# Designing a nanobody against initiation factor IF-1

A serine projects from a loop of bacterial translation initiation factor IF-1, offering both its hydroxyl and its backbone for hydrogen bonding. Nearby lie hydrophobic strand residues and a positively charged helix. All structures and binding effects described here are computed, not measured.

Target sequence: MSKEDSIEVTGTVVEKFPSGLFSVQLDQERTVLAHLAGKLRRNRIRVLAGDRVTIEMSPYDLTKGRITYRHK

Starting nanobody: QVQLVESGGGLVQPGGSLRLSCAASGFTFGNGDDNWVRQPPGKGLEWVSGISGPGGKKTYADSVEGRFTIIRDNDKKMVYLQMTSLKTEDTAVYYCARYHTYSPDNSEYHEGQGTQVTVSS

Here is the predicted structure of the unmutated complex.
Amino acid sequence: MSKEDSIEVTGTVVEKFPSGLFSVQLDQERTVLAHLAGKLRRNRIRVLAGDRVTIEMSPYDLTKGRITYRHK
Amino acid sequence: QVQLVESGGGLVQPGGSLRLSCAASGFTFGNGDDNWVRQPPGKGLEWVSGISGPGGKKTYADSVEGRFTIIRDNDKKMVYLQMTSLKTEDTAVYYCARYHTYSPDNSEYHEGQGTQVTVSS
């Protein structure tokens, strides 16, 4: 079935957990749990609290996401 | 392919204990980060505990520190969550999740289907 059902949203990292997960705030009401895309980690892109990020999410599961880009 | 299967959930009274298990298969165990996350009724996912790296550094959310213990057995490819002094606020579906950057199909994150824990008097 289609793999193009994902959506992209921008958020702000609230907290980095040592075990590879992040809490990311999308708006005033919603935070989601996210992991770092492997390409970012392999390219040594560090993501920290306060960073603005792009998150890839499934429209069928809005509780979690995948960080694909760190904004400047 | 990576597969994670949780077990050990159930109904328990406040103050009680449960031990959750997570069986992993389909990859080389080690070098990754293992997590327990939970979803309380009507809420989003909440990070509970993690064990990271081959050295097994353990971390906990403030709400569970001192009550929960994460355990990883690399030989058996198992991750456990020992829960004690359970509270009604701990009621949730508990998922084990693994983050690993070495997957050849760029699949960095895996979680199981979850196990229900219900703490009720």

Numbering is sequential along each chain and follows no antibody scheme. Initially, binder Asn35 hydrogen-bonds to that serine, target Ser19, while binder Val37, Leu45 and Trp47 cover target Leu33 and Phe17. Each trial alters the template, meaning the best design so far.

## Trial 1

The pair p.Asp34Pro and p.Asn35Phe is predicted to reduce affinity greatly compared with the template. At the end of the binder's CDR1 loop, Asp34 only grazes target Ser19, whereas Asn35 hydrogen-bonds to it and rests against target Leu21. The variant has no reliable pose. Phenylalanine cannot make those bonds and proline restricts the backbone, so either could be responsible. Neither is kept.

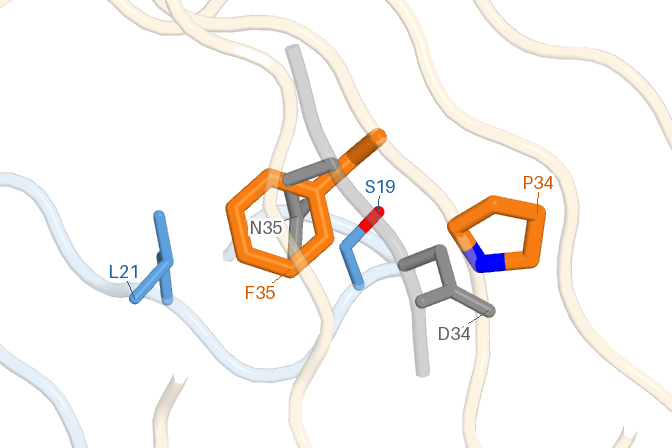
The changes p.Asn35Phe and p.Asp34Pro near target Ser19 and Leu21, with old side chains gray, new ones orange and target residues blue. The close-ups each come from a single predicted structure, whose polar contacts are dashed; the description keeps to bonds found in a majority of the models.

## Trial 2

Carrying p.Asp34Ala and p.Tyr99Leu, the modelled complex appears less stable. Binder Tyr99, in CDR3, lies against target His35, Leu36 and Arg41 and hydrogen-bonds to the Leu36 backbone. Leucine retains only His35, and binder Ala34 makes no lasting contact. The pose shifts, creating links to the target helix but breaking hydrogen bonds to target Ser19 and binder Asp33's salt bridge with target Arg41, apparently a poor exchange. The template stands.

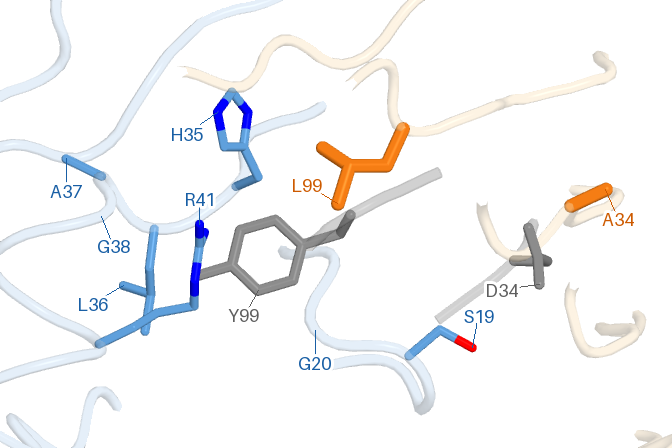
The changes p.Tyr99Leu and p.Asp34Ala near target Ser19, His35, Leu36 and Arg41.

## Trial 3

Together, p.Asp33Tyr and p.Ser52Ile seem to hurt predicted binding severely. Binder Asp33 touches target Ser19 and pairs with target Arg41, while Ser52, in CDR2, brushes target Pro18 and Ser19. No dependable pose emerges, perhaps because a charge is lost and larger side chains crowd the target loop. Both changes are dropped.

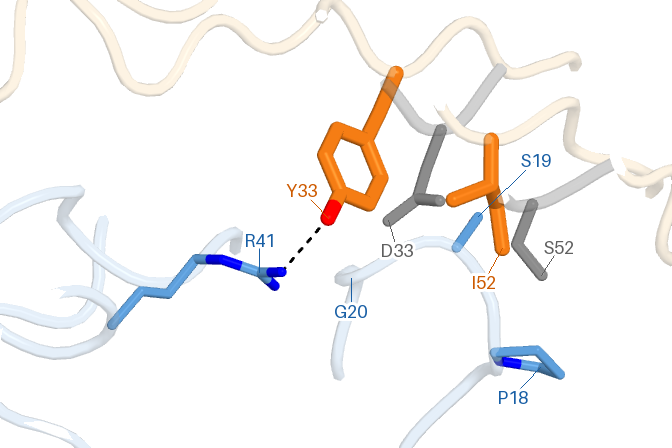
The changes p.Asp33Tyr and p.Ser52Ile near target Pro18, Ser19 and Arg41.

## Trial 4

The short prediction for p.Asn35Asp with p.Glu108Asp: much worse binding. The variant cannot be placed confidently. Aspartate at binder position 35 loses the amide that can donate hydrogen bonds to target Ser19. At position 108, it may be too short to reproduce glutamate's bonds to target Arg66 and the Gly38 backbone. This seemingly conservative pair is discarded.

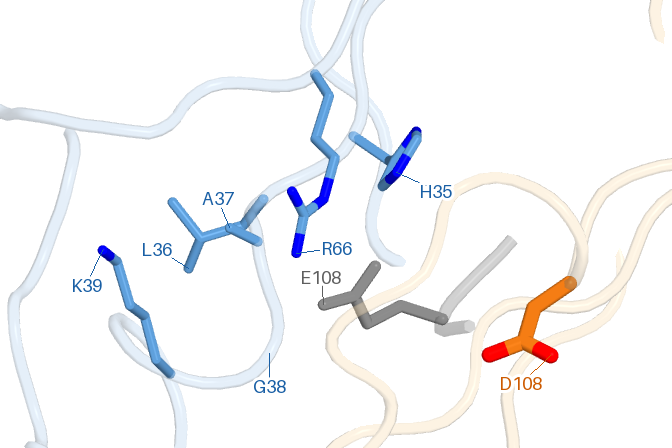
The change p.Glu108Asp, laid onto the earlier pose, near target Ala37, Gly38 and Arg66.

## Trial 5

The changes p.Gly55Asn and p.His100Ser leave the nanobody a stronger predicted binder. Neither position, in CDR2 and CDR3 respectively, touches the target consistently before or after. Binder Tyr109 gains contact with target Lys64, but the contacts offer no direct explanation. Both changes enter the template.

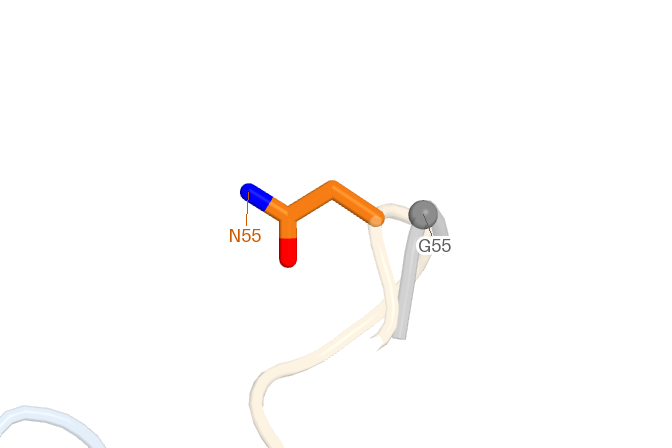
The change p.Gly55Asn, with no target residue close enough to draw.

## Trial 6

On its own, p.Tyr99Ile is predicted to enhance affinity. In this template, binder Tyr99 meets target Gly20, His35 and Leu36. Isoleucine gives up Leu36, including the backbone hydrogen bond, and picks up target Leu21, which binder Tyr109 releases. Binder Trp47 also reaches target Leu33. A compact, branched side chain may suit this hydrophobic patch, although the similar leucine fared worse alongside another change in an earlier template. Ile99 is carried forward.

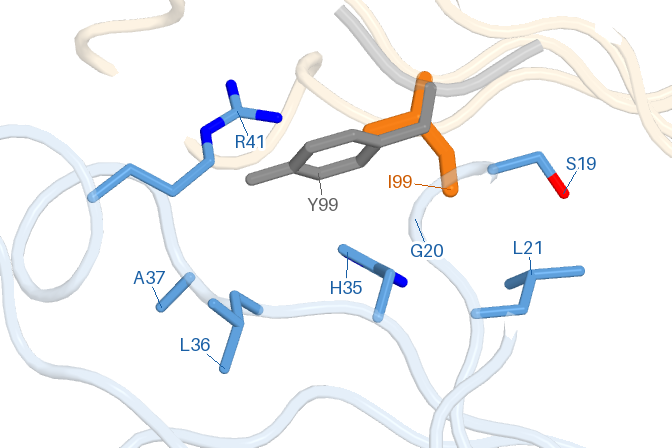
The change p.Tyr99Ile near target Gly20, Leu21, His35 and Leu36.

## Trial 7

Carrying p.Ile51Gln, the modelled complex appears about as stable as with the template. Both residues at this CDR2 position merely skim target Ser19, which may be why polarity matters little. The template keeps Ile51.

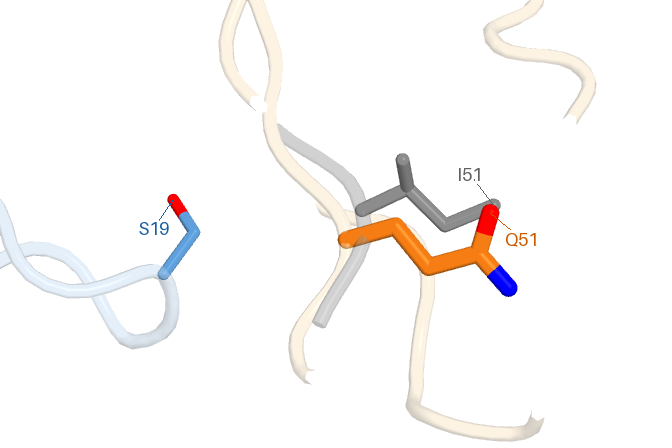
The change p.Ile51Gln near target Ser19.

## Trial 8

The change p.Asn35Lys seems to hurt predicted binding badly. Binder Asn35 bonds to both the side chain and backbone of target Ser19, and with lysine no trustworthy pose remains. This trial isolates the position, suggesting that a long, charged chain cannot match the short amide's fit beside target Leu21. Asn35 stays.

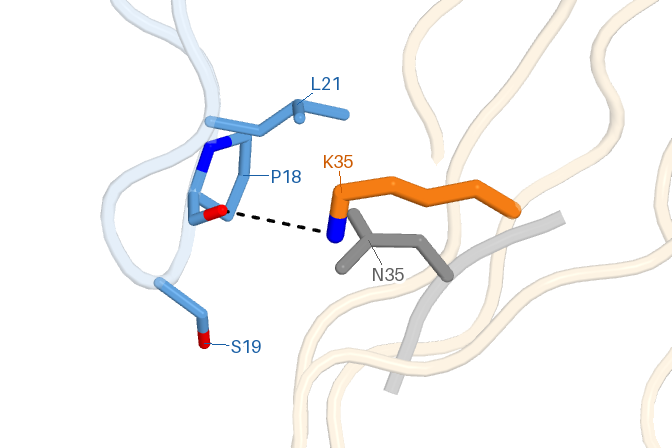
The change p.Asn35Lys near target Pro18, Ser19 and Leu21.

## Trial 9

The forecast for p.Asp33Asn with p.Ile99Tyr: much worse binding. Binder residue 33 still touches target Ser19, while tyrosine recovers its bond to target Leu36 at the expense of target Gly20 and Leu21. Binder Tyr109 leaves target Lys64, and gains elsewhere do not compensate. Undoing trial 6 probably explains some of the loss, and removing the negative charge may add to it. The template is unchanged.

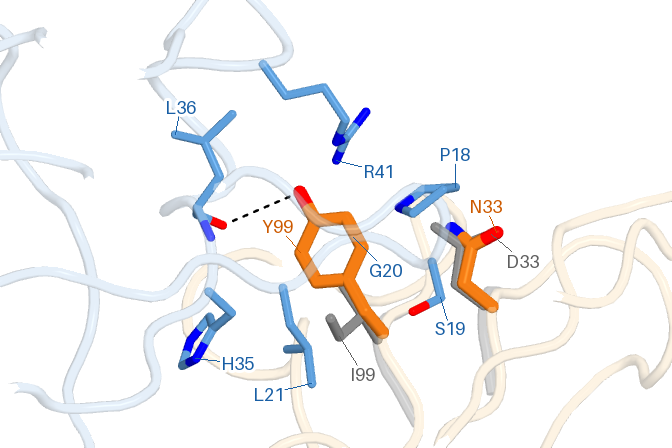
The changes p.Ile99Tyr and p.Asp33Asn near target Ser19, Leu21, His35 and Leu36.

## Trial 10

The changes p.Asp33Tyr and p.Thr101Val leave the nanobody a far weaker predicted binder. In the template, binder Asp33 sits against target Ser19, and binder Thr101 lightly touches target Arg41. The variant yields no convincing pose, so contacts cannot tell us whether added bulk or lost polarity matters more. Neither change is retained.

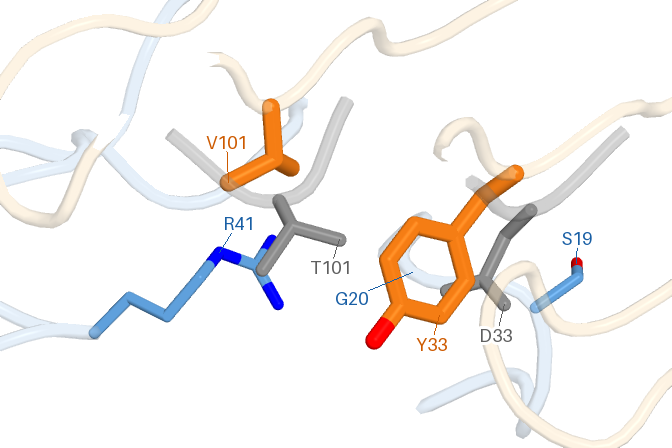
The changes p.Asp33Tyr and p.Thr101Val near target Ser19, Gly20 and Arg41.

## Trial 11

The pair p.Phe29Ser and p.Ser107Asp is predicted to enhance affinity. These CDR1 and CDR3 positions lack persistent target contacts in either form. However, binder Asp105 gains a hydrogen bond to the target Gly38 backbone and a salt bridge with target Arg66. The benefit may be indirect, through loop shape or extra negative charge near a basic surface. Both changes join the template.

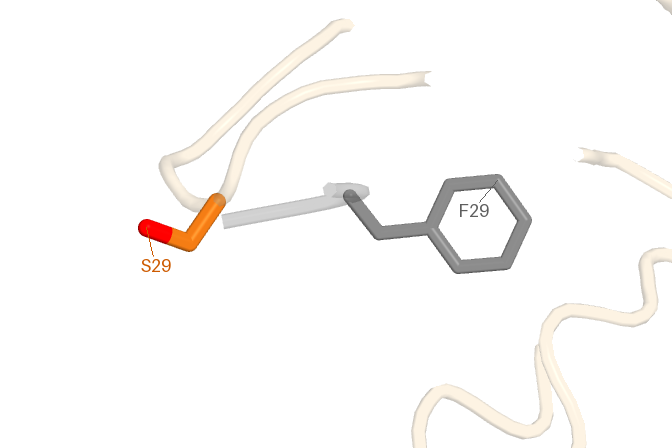
The change p.Phe29Ser, with the old binder laid onto the new pose and no target residue close enough to draw.

## Trial 12

Carrying p.Gly50Tyr and p.Asn106Glu, the modelled complex appears far less stable. Where binder Gly50 hardly reaches target Ser19, tyrosine presses on it and on neighbouring Pro18. Meanwhile, binder Asn35 loses its bond to that serine's backbone and its contact with target Leu21, suggesting crowding. In CDR3, Glu106 forfeits asparagine's contact with target Lys3 and hydrogen bond to target Arg66. Either change could be costly, and both are dropped.

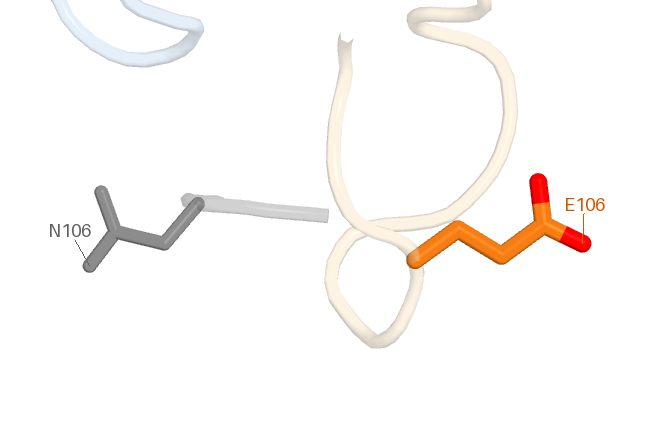
The change p.Asn106Glu, with the old binder laid onto the new pose and no target residue near enough to show.

## Trial 13

The change p.Asp34Tyr seems to hurt predicted binding. Old and new residues alike scarcely touch target Ser19, so the effect is probably indirect. Binder Asp105 trades target Gly38 and Arg66 for Arg42, and binder Glu108 loses a hydrogen bond to target His35. Asp34 stays.

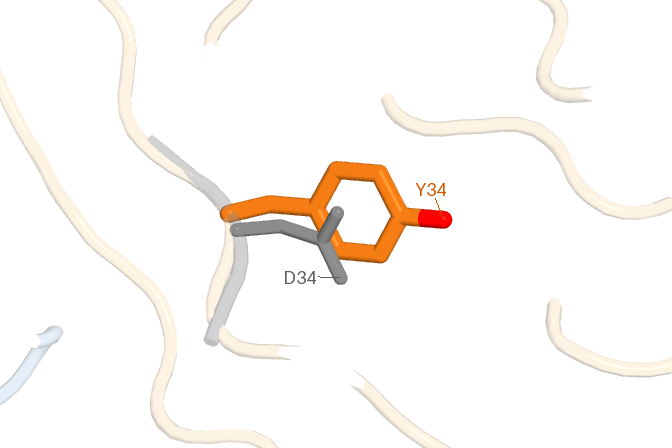
The change p.Asp34Tyr, with no target residue within drawing range.

## Trial 14

The short prediction for p.Glu108Trp: much worse binding. Binder Glu108 nestles among target His35, Ala37, Arg41 and Arg66, hydrogen-bonding to His35 and the Gly38 backbone and forming a salt bridge with Arg66. Tryptophan gives no reliable pose, plausibly because a bulky, neutral ring cannot serve this polar network. The template keeps glutamate.

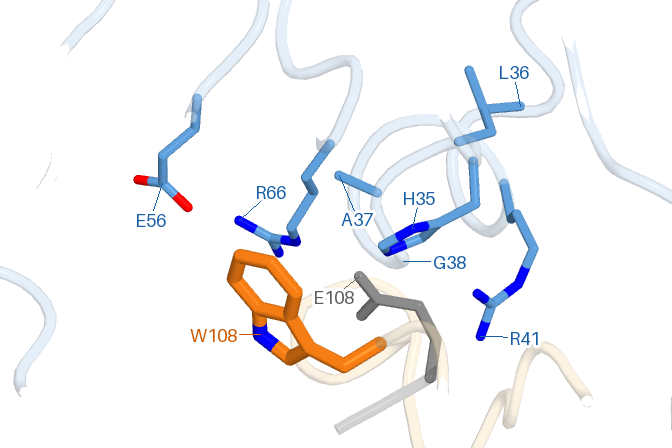
The change p.Glu108Trp, laid onto the earlier pose, near target His35, Gly38, Arg41 and Arg66.

## Trial 15

The changes p.Ile99Pro and p.Ser103Asn leave the nanobody a much weaker predicted binder. Proline keeps target Gly20 but loses Leu21 and His35, while binder Asn103 lacks serine's faint contact with target Arg41 and Arg42. Despite new packing elsewhere, binder Asp105 and Asn106 lose their bonds to target Arg66, suggesting that CDR3 rearranges. Neither change is adopted.

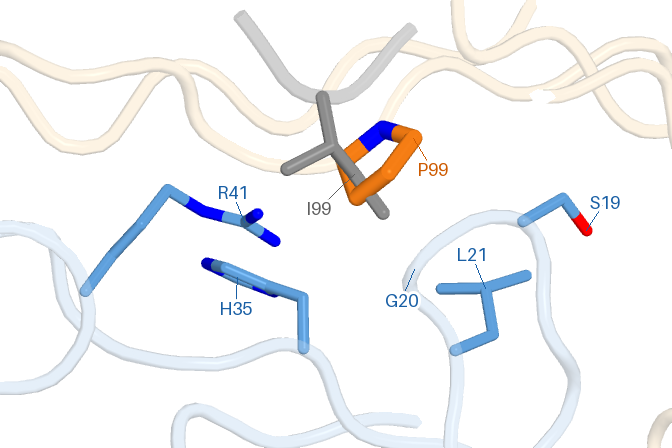
The change p.Ile99Pro near target Gly20, Leu21 and His35.

## Trial 16

Repeated on the newer template, p.Asp33Tyr and p.Thr101Val are predicted to reduce affinity, though less sharply than in trial 10. Binder Tyr33 maintains contact with target Ser19, but Val101 loses the hydrogen bond that threonine's backbone now makes to target Arg41. As in trial 13, binder Asp105 switches to target Arg42, and binder Glu108 loses its bond to target His35. These disturbances may explain the result, and the template stands.

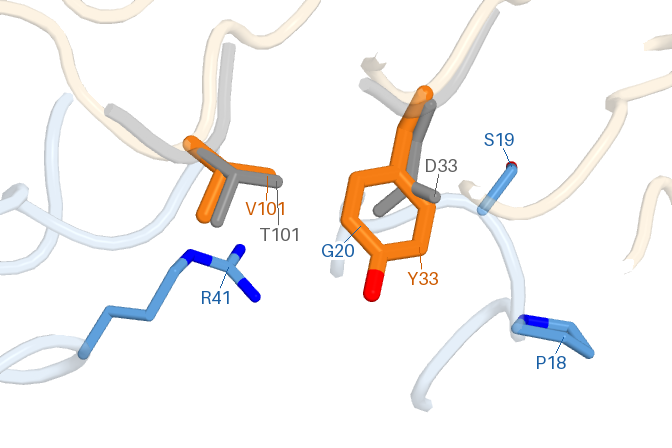
The changes p.Asp33Tyr and p.Thr101Val near target Pro18, Ser19 and Arg41.

## What the target wants

The best design carries p.Phe29Ser, p.Gly55Asn, p.Tyr99Ile, p.His100Ser and p.Ser107Asp. It is predicted to bind far better than the starting nanobody, with a confidently modelled interface.

Final sequence: QVQLVESGGGLVQPGGSLRLSCAASGFTSGNGDDNWVRQPPGKGLEWVSGISGPNGKKTYADSVEGRFTIIRDNDKKMVYLQMTSLKTEDTAVYYCARISTYSPDNDEYHEGQGTQVTVSS

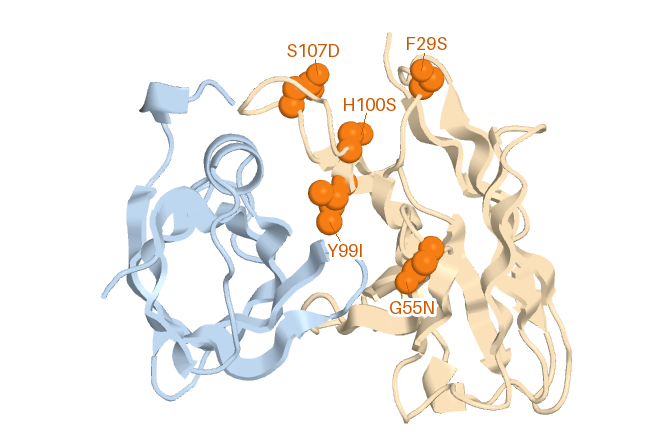
The final complex, with the target pale blue, the binder pale orange and side chains that differ from the start as orange spheres.

The predictions favor a short, neutral amide at binder position 35 for target Ser19, isoleucine at 99 for target Gly20, Leu21 and His35, and glutamate at 108 for target His35, Gly38 and Arg66. Each preference has support from a single change.

Around these, binder Asp105 and Asn106 engage target Arg66, binder Glu111 pairs with target Lys64, and the backbones of binder Ser100 and Thr101 bond to target Arg41. The binder's hydrophobic Val37, Leu45 and Trp47 cover target Leu33 and Phe17, although no trial tests them.

The predictions disfavor replacing binder Asn35 or Glu108, or placing tyrosine at 34. With less certainty, since the changes come in pairs, they also disfavor bulk at binder positions 33, 50 and 52 and proline at 34 or 99. A new salt bridge is not enough by itself: every variant that gains one to target Arg42 is predicted to bind worse than its template.